# Tuning a nanobody against a BACON domain-containing protein

The target, a BACON domain-containing protein from Parabacteroides: MPTVYIGKSQEDYSSGSSSINAPGGNATTTLYAYTKTGTPTSYSWNAEFYGECDRWYTYPSGNRLDVSVYLNSQHYGGYLRITCAMYNGSSLIGTATYYLNVNP

The starting nanobody, with both chains numbered sequentially: QVQLVESGGGLVQAGGSLRLSCAASGSISSLNAMGWYRQAPGKQRELVAAITDFGITHYADSVKGRFTISRDNAKNTVYLQMNSLKPGDTAVYYCNLKLWRGRSKVEYWGQGTQVTVSS

Co-folded model of the target and the binder:
Amino acid sequence: MPTVYIGKSQEDYSSGSSSINAPGGNATTTLYAYTKTGTPTSYSWNAEFYGECDRWYTYPSGNRLDVSVYLNSQHYGGYLRITCAMYNGSSLIGTATYYLNVNP
Amino acid sequence: QVQLVESGGGLVQAGGSLRLSCAASGSISSLNAMGWYRQAPGKQRELVAAITDFGITHYADSVKGRFTISRDNAKNTVYLQMNSLKPGDTAVYYCNLKLWRGRSKVEYWGQGTQVTVSS
């Protein structure tokens, strides 16, 4: 079990990725950041899209990230590279990375 | 630039209701998401609810079934109907706008409005 990770649940510590399908144009998912031990005092999320997507939004809230995406008919998708830096006070515990594939 | 102005906060007894409004003014494209975050003393700011320009909503688990987010795109205004309020809902509520400008997103925050729920 890694020191820090992102997953769909606490048990999802080894995948490092998942996919969402947007055949009707939009899709959503929820991701969580975890530490192996303890509880971070703060979380710093970042996301960047690689490929073609009309628009996407993230909604960070503590250890939780909600994601919504919209693919119009001319965009074939790609992936979001999502990171979360987790802190105890000012001390960085670690930074987790997760890949969210976005399919038409 | 863009400014966000919240209204509708105040003091209310537990079980009561409030409706928050946030009007965005300035240069606002139609590709945006609006929402509400809240922050209680000593805690991190947390998502309450969000709504995208394509009609998708997100809610914190703690408010599902009690709060409803909606928007008026013509007025660039987002609303939060808060029912069955609890003392744990006491916080400063911040309006949030995520706006696409070309290939970039820009984020704006309101100054906040206090909601206080007495027991």
């Amino acid at each position: 079990m890694p020191t820090v990770y992102i997953g769909k649940s606490q048990e999802d510590y080894s995948s490092g990725s998942s996919s969402i399908n947007a055949p009707g144009g939009n899709a959503t998912t929820t991701l969580y950041a975890y530490t192996k031990t303890g509880t971070p005092t703060s979380y710093s999320w970042n996301a960047e899209f690689y490929g073609e997507c009309d628009r996407w939004y993230t909604y960070p809230s503590g250890n939780r990230l909600d994601v919504s995406v919209y693919l119009n008919s001319q965009h074939y998708g790609g992936y979001l590279r999502i990171t979360c830096a987790m802190y105890n006070g000012s001390s960085l515990i670690g930074t987790a990375t997760y890949y969210l594939n976005v399919n038409p | 630039q863009v400014q966000l102005v919240e209204s509708g906060g105040g003091l209310v007894q537990a079980g009561g209701s409030l409706r928050l409004s946030c009007a965005a003014s300035g240069s606002i494209s139609s590709l945006n998401a609006m929402g509400w975050y809240r922050q209680a003393p000593g805690k991190q700011r947390e998502l309450v609810a969000a709504i995208t320009d394509f009609g998708i909503t997100h809610y914190a688990d703690s408010v599902k079934g009690r709060f409803t987010i909606s928007r008026d795109n013509a007025k660039n205004t987002v609303y939060l109907q808060m029912n069955s309020l609890k003392p744990g809902d006491t916080a400063v509520y911040y309006c949030n706008l995520k706006l696409w400008r070309g290939r970039s997103k820009v984020e704006y925050w309101g100054q906040g409005t206090q909601v206080t729920v007495s027991s």

Every structure and binding outcome here comes from prediction, and nothing was measured.

## Contacts across the CDR loops

Q: Does His58→Ser/Trp100→Glu help or hurt predicted binding relative to the parent (the best design so far, here the starting nanobody)?

A: It hurts. In CDR2, His58 rests on target Thr28, Tyr59 and Asp66, while serine reaches only Tyr59. In CDR3, Trp100 covers target Arg55, Trp56 and Tyr57, while glutamate makes no lasting contact. Losing either ring could be responsible.

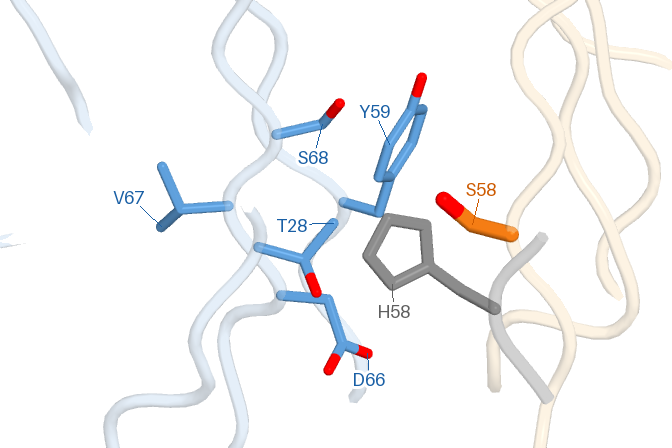
His58→Ser near target Thr28, Tyr59 and Asp66, with the old side chain gray, the new orange and the target blue. Throughout, dashed lines are the polar contacts of just the one model drawn; some don't hold up in repeat predictions, and the text doesn't count them.

Q: How does Leu31→Ile fare against the parent?

A: It is predicted to fare worse. Both side chains at this CDR1 position touch target Arg55, though the binder's Phe54 loses target Val69. So small a change in contacts does not clearly explain the result.

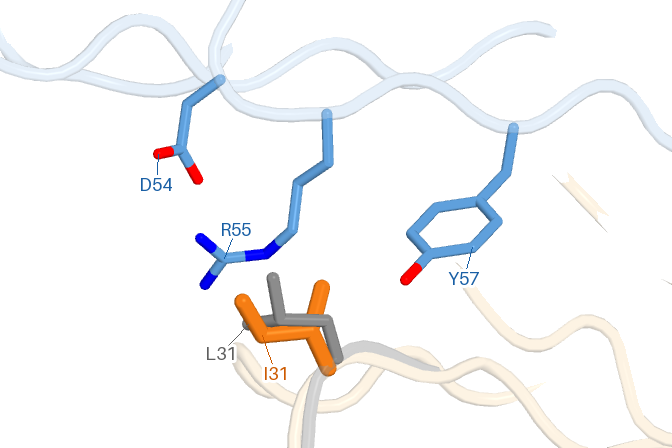
Leu31→Ile beside target Asp54, Arg55 and Tyr57.

Q: Would you keep or drop Leu31→Gly/Phe54→Val?

A: Drop it; predicted binding suffers badly, and no reliable pose emerges. The parent's Phe54, in CDR2, spreads over target Asn26, Arg55, Tyr57, Val69 and Tyr70. Valine offers less surface, and glycine removes the side chain lying against target Arg55.

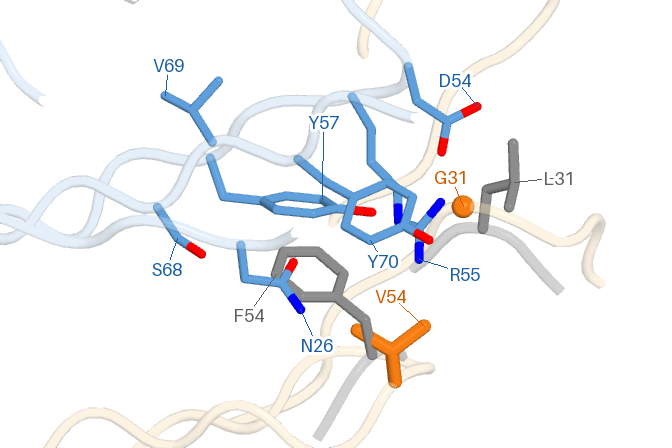
Leu31→Gly/Phe54→Val near target Asn26, Arg55, Tyr57 and Tyr70.

Q: Does Ala33→Lys/Ile56→Lys help or hurt?

A: It hurts greatly in the prediction, leaving the docking uncertain. Ala33 in CDR1 sits against target Tyr57, and Ile56 in CDR2 against target Asn26. Long, charged lysines may crowd these spots or repel the target's nearby Arg55.

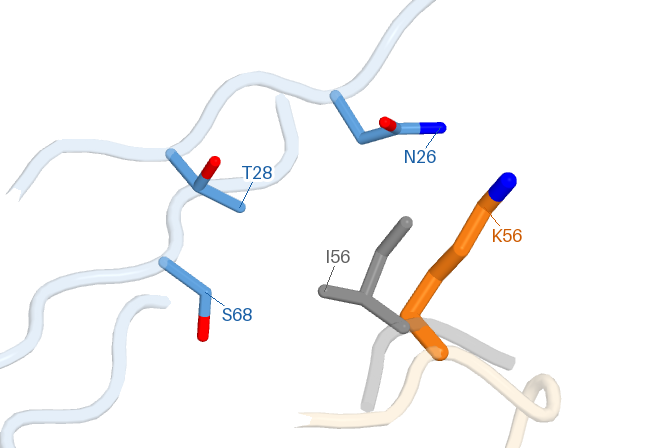
Ile56→Lys, laid onto the parent's pose, near target Asn26, Thr28 and Ser68.

Q: How does Thr52→Ile/Trp100→Gly compare with the parent?

A: It is predicted to fare far worse, with no dependable placement. Thr52 in CDR2 and Trp100 both touch target Tyr57. Isoleucine trades a hydroxyl for bulk and glycine removes the indole, so the fit may suffer at either position.

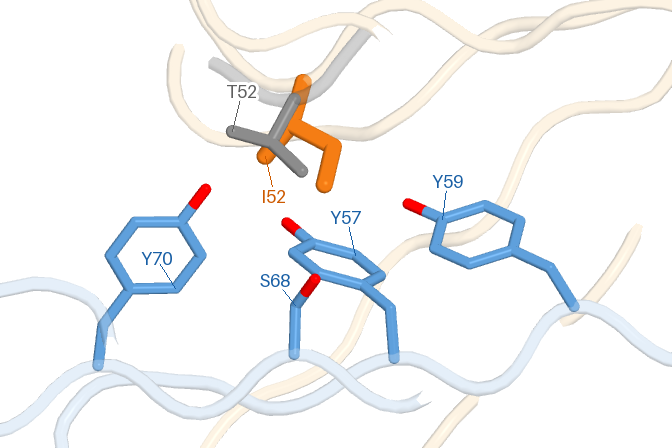
Thr52→Ile near target Tyr57 and Tyr59.

Q: Would you keep or drop Ala50→Ser/His58→Phe?

A: Drop it; expected binding falls sharply, and the complex cannot be modelled with confidence. Both CDR2 residues lie against target Tyr59 in the parent. A hydroxyl might disturb alanine's nonpolar contact, but the pairing cannot separate the two effects.

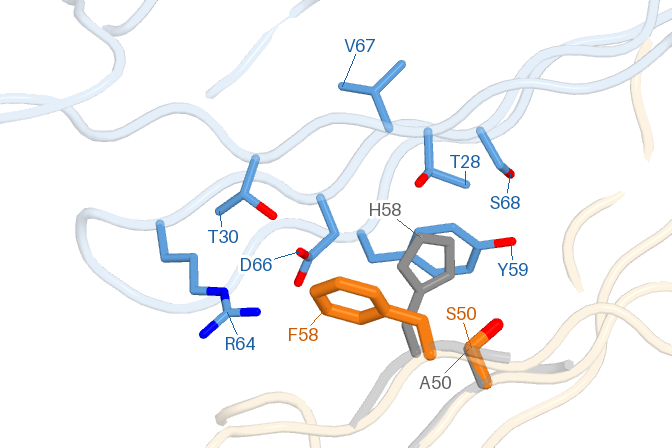
Ala50→Ser/His58→Phe, laid onto the parent's pose, near target Thr28, Tyr59 and Asp66.

## CDR1 and the neighboring loops

Q: Does Leu31→Gly/Asn32→Ser help or hurt?

A: It is predicted to hurt. Serine preserves Asn32's backbone hydrogen bond to target Tyr57, but glycine only grazes target Arg55, where leucine packed. Since this Gly31 mutant still docks, Val54 probably contributed to the earlier loss of the pose.

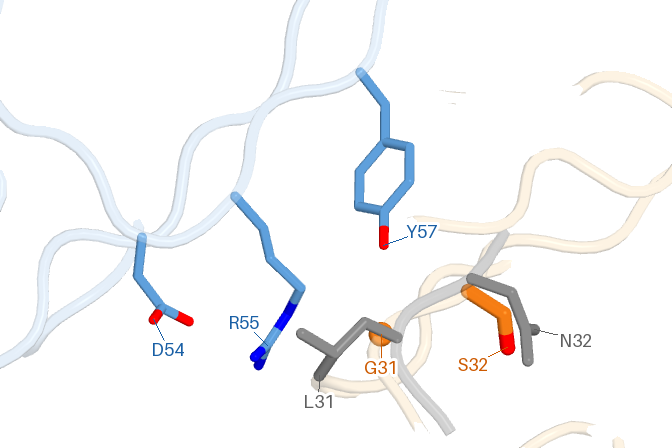
Leu31→Gly/Asn32→Ser beside target Arg55 and Tyr57.

Q: How does Leu31→Ile/Asp53→Glu fare against the parent?

A: Far worse by prediction, with no trustworthy pose. Asp53 in CDR2 forms a salt bridge with target Arg55 and a hydrogen bond to target Tyr57. Leu31→Ile alone did less harm, implicating glutamate: it keeps the charge, but its extra carbon probably misplaces the carboxylate.

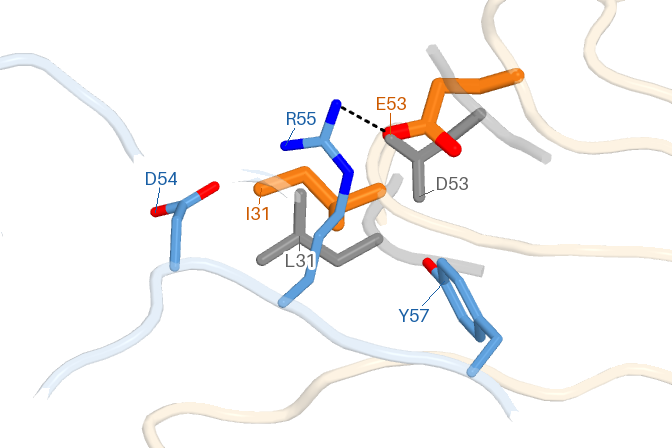
Leu31→Ile/Asp53→Glu beside target Arg55 and Tyr57.

Q: Would you keep or drop His58→Phe/Lys105→Tyr?

A: Keep it; predicted binding improves, making this the new parent. Phe58 retains histidine's contacts and adds target Ser68. In CDR3, Tyr105 still packs against target Trp56 and Tyr57, but trades lysine's hydrogen bond to the Trp56 backbone for bonds to target Thr58. Both rings plausibly suit this aromatic surface, though neither earns sole credit.

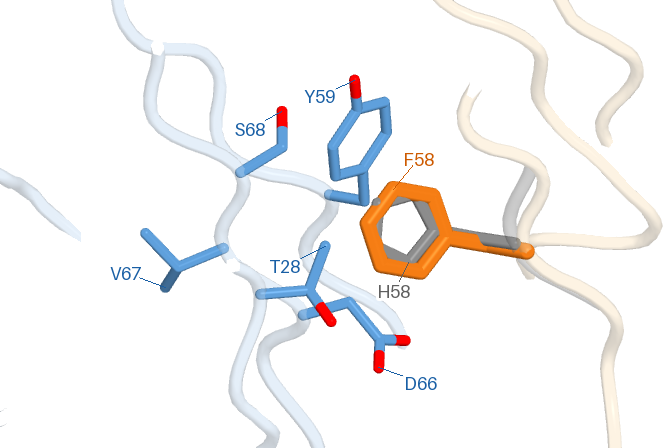
His58→Phe near target Thr28, Tyr59, Asp66 and Ser68.

Q: Does Ala33→Ile help or hurt?

A: It hurts predicted binding severely, and no convincing complex forms. Alanine's methyl group sits against target Tyr57, where a branched side chain probably has too little room.

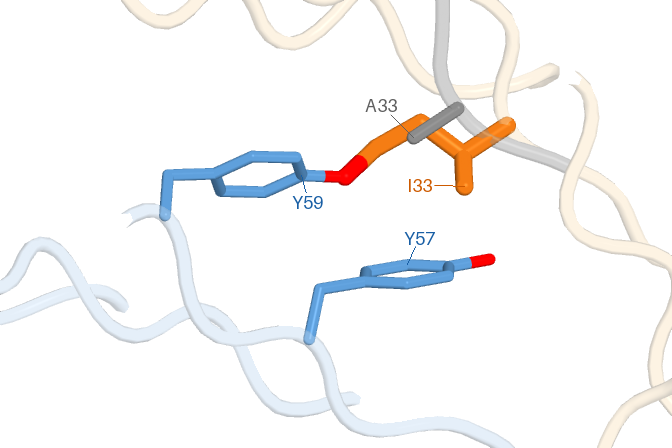
Ala33→Ile beside target Tyr57 and Tyr59.

Q: How does Leu31→Glu/Trp100→Gln compare with the parent?

A: It is predicted to fare worse. Glu31 adds a salt bridge with target Arg55, and Gln100 hydrogen-bonds to the backbone of target Trp56. However, tryptophan's broad coverage of target Asp54 through Trp56 shrinks, and the binder's Asp53 loses its bond to target Tyr57. The new polar contacts apparently cannot compensate.

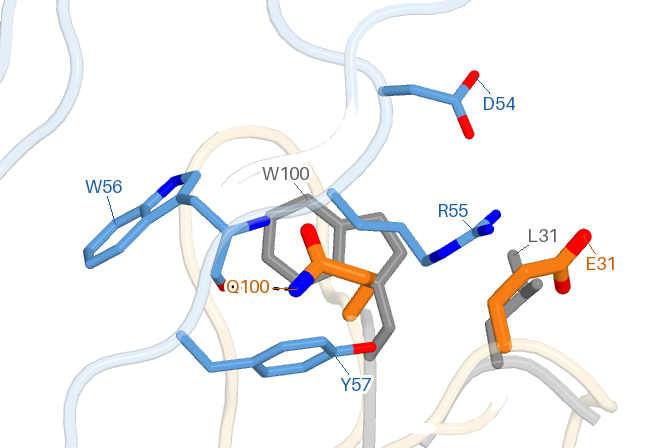
Leu31→Glu/Trp100→Gln near target Asp54, Arg55, Trp56 and Tyr57.

Q: Would you keep or drop Ala33→Ser?

A: Keep it; modelled binding improves, and this mutant becomes the parent. Serine preserves alanine's contact with target Tyr57 and also reaches target Tyr59, forming a hydrogen bond. It seems small enough to fit where isoleucine and lysine may not.

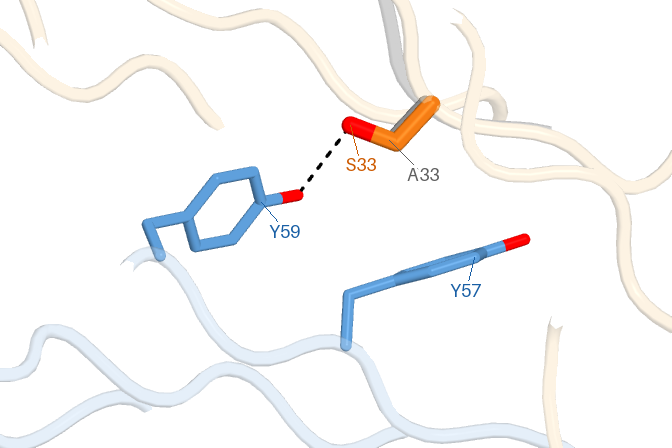
Ala33→Ser beside target Tyr57 and Tyr59.

## The CDR2 face

Q: Does Ala50→Arg/Phe54→Val help or hurt?

A: It is predicted to hurt greatly, leaving no credible pose. Arginine puts a long, charged chain where alanine meets target Tyr59, and valine removes the ring touching target Asn26, Arg55, Tyr57 and Tyr70. Either could be disruptive.

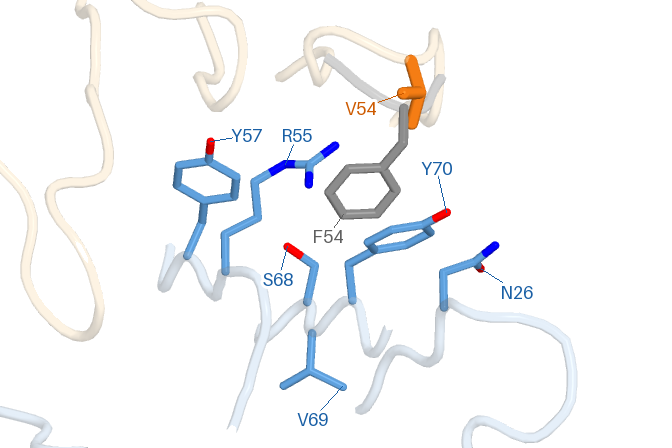
Phe54→Val, laid onto the parent's pose, near target Asn26, Arg55, Tyr57 and Tyr70.

Q: How does Phe54→Ser/Phe58→Leu fare against the parent?

A: About equally in the prediction, so the parent stays. Ser54 gives up target Arg55 and Tyr57, but keeps target Tyr70 and hydrogen-bonds to target Asn26. Leu58 holds target Thr28 and Tyr59 while losing Asp66 and Ser68. Neither ring appears essential, perhaps because serine offers a bond that valine cannot and leucine still packs.

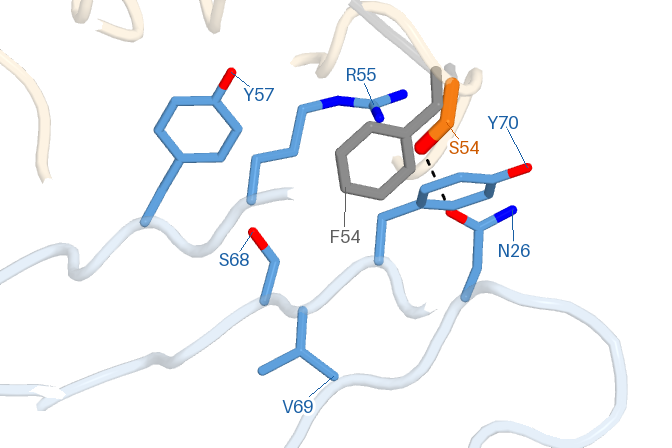
Phe54→Ser near target Asn26, Arg55, Tyr57 and Tyr70.

## CDR3 and the rest of the binding face

Q: Would you keep or drop Leu31→Ile/Lys98→Asn?

A: Keep it; predicted binding improves, giving a new parent. Neither new residue steadily touches the target, although Leu31 met target Arg55, and Lys98 in CDR3 met target Tyr57, Thr58 and Tyr59. Elsewhere, Asn32 now bonds to the backbone of target Trp56, framework Tyr37 reaches target Pro60, and Ser33 loses its hydrogen bond. Removing lysine may let the binder reseat. Ile31 alone hurt earlier, which points to Asn98 without proving it.

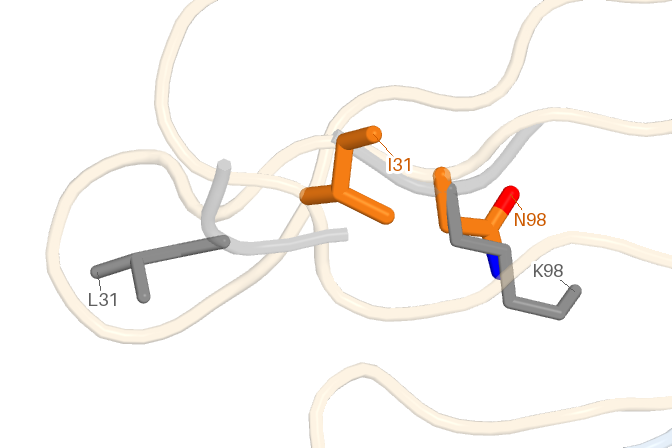
Leu31→Ile/Lys98→Asn, with the old binder laid onto the new pose and no target residue close enough to draw.

Q: Does Arg103→Gln/Tyr105→Gln help or hurt?

A: It hurts predicted binding a great deal. In CDR3, Gln103 retains arginine's bonds to the backbone of target Phe49 and its packing on target Tyr50. Gln105 still contacts target Trp56 but loses target Thr58, and the binder's Ser104 lets go of target Asn46. Losing the tyrosine is the likelier cause, though it is not tested alone.

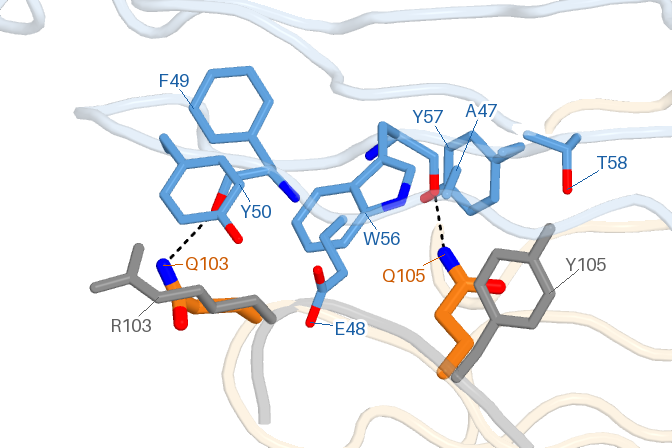
Arg103→Gln/Tyr105→Gln near target Phe49, Tyr50, Trp56 and Thr58.

Q: How does Phe58→His/Ser104→Tyr compare with the parent?

A: It is predicted to fare worse. His58 gains a hydrogen bond to target Asp66 but loses target Thr28. In CDR3, Ser104 bonds to target Asn46 and the Ala47 backbone, whereas tyrosine merely brushes the surface, probably too large to place its hydroxyl there. Framework contacts with target Pro60 and Gly62 also disappear.

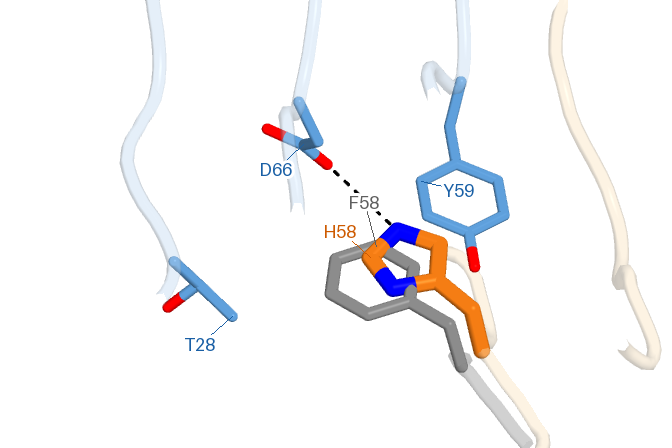
Phe58→His near target Thr28, Tyr59 and Asp66.

Q: Would you keep or drop Ser33→Ala?

A: Drop it; predicted binding suffers heavily. Serine now only skims target Tyr57, and alanine makes no steady contact, so direct contacts hardly explain the size of the loss. The binder's Asn32 loses its bond to the backbone of target Trp56, suggesting that the hydroxyl helps position CDR1.

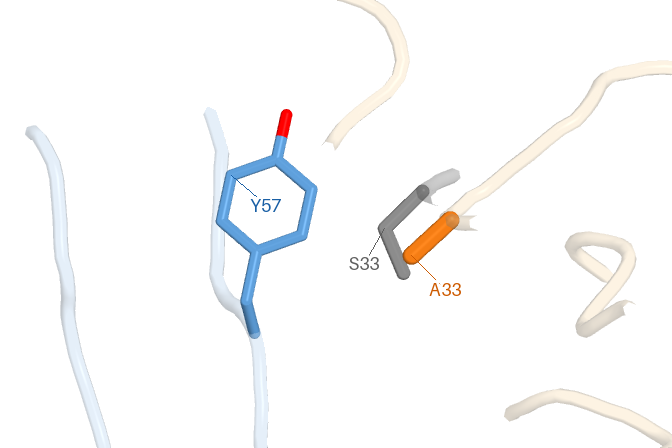
Ser33→Ala beside target Tyr57.

## The whole interface

The best design carries Leu31→Ile/Ala33→Ser/His58→Phe/Lys98→Asn/Lys105→Tyr. It is predicted to bind far better than the start, with a confidently modelled interface.

Its sequence: QVQLVESGGGLVQAGGSLRLSCAASGSISSINSMGWYRQAPGKQRELVAAITDFGITFYADSVKGRFTISRDNAKNTVYLQMNSLKPGDTAVYYCNLNLWRGRSYVEYWGQGTQVTVSS

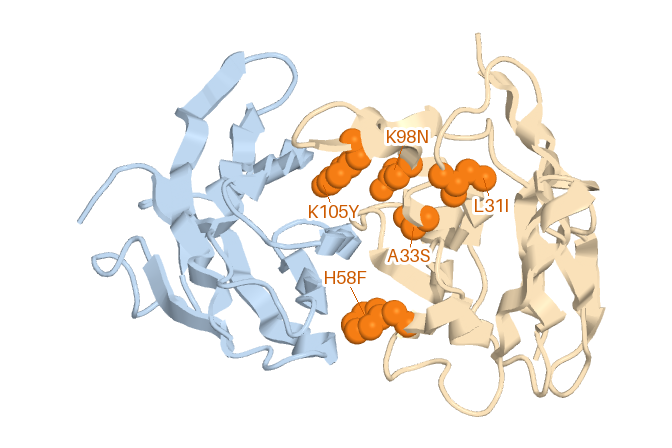
The final complex, with the target pale blue, the binder pale orange and side chains that differ from the start as orange spheres.

The predictions favor a binder that covers the target's strand from Arg55 to Tyr59. They prefer a short acid at binder position 53 for target Arg55 and Tyr57, with Trp100 and Tyr105 laying rings against target Trp56. Binder position 58 suits phenylalanine, or perhaps leucine, over target Thr28 and Tyr59. Position 54 accepts phenylalanine or, alongside Leu58, serine.

Small side chains are favored at binder positions 33 (serine), 50 (alanine) and 104 (serine, bonding to target Asn46 and Ala47), and Asn98 accompanies a predicted gain. At the edges, binder Arg103 pairs its backbone with target Phe49, while framework Tyr37, Gln44, Arg45 and Leu47 hold the stretch from target Tyr59 to Gly62.

The predictions argue against bulk at binder position 33, glutamate at 53 and alanine in place of Ser33. With less certainty, because these mutations come in pairs, they also discourage valine at 54, large residues at 50 or 104, and giving up the rings at 100 and 105.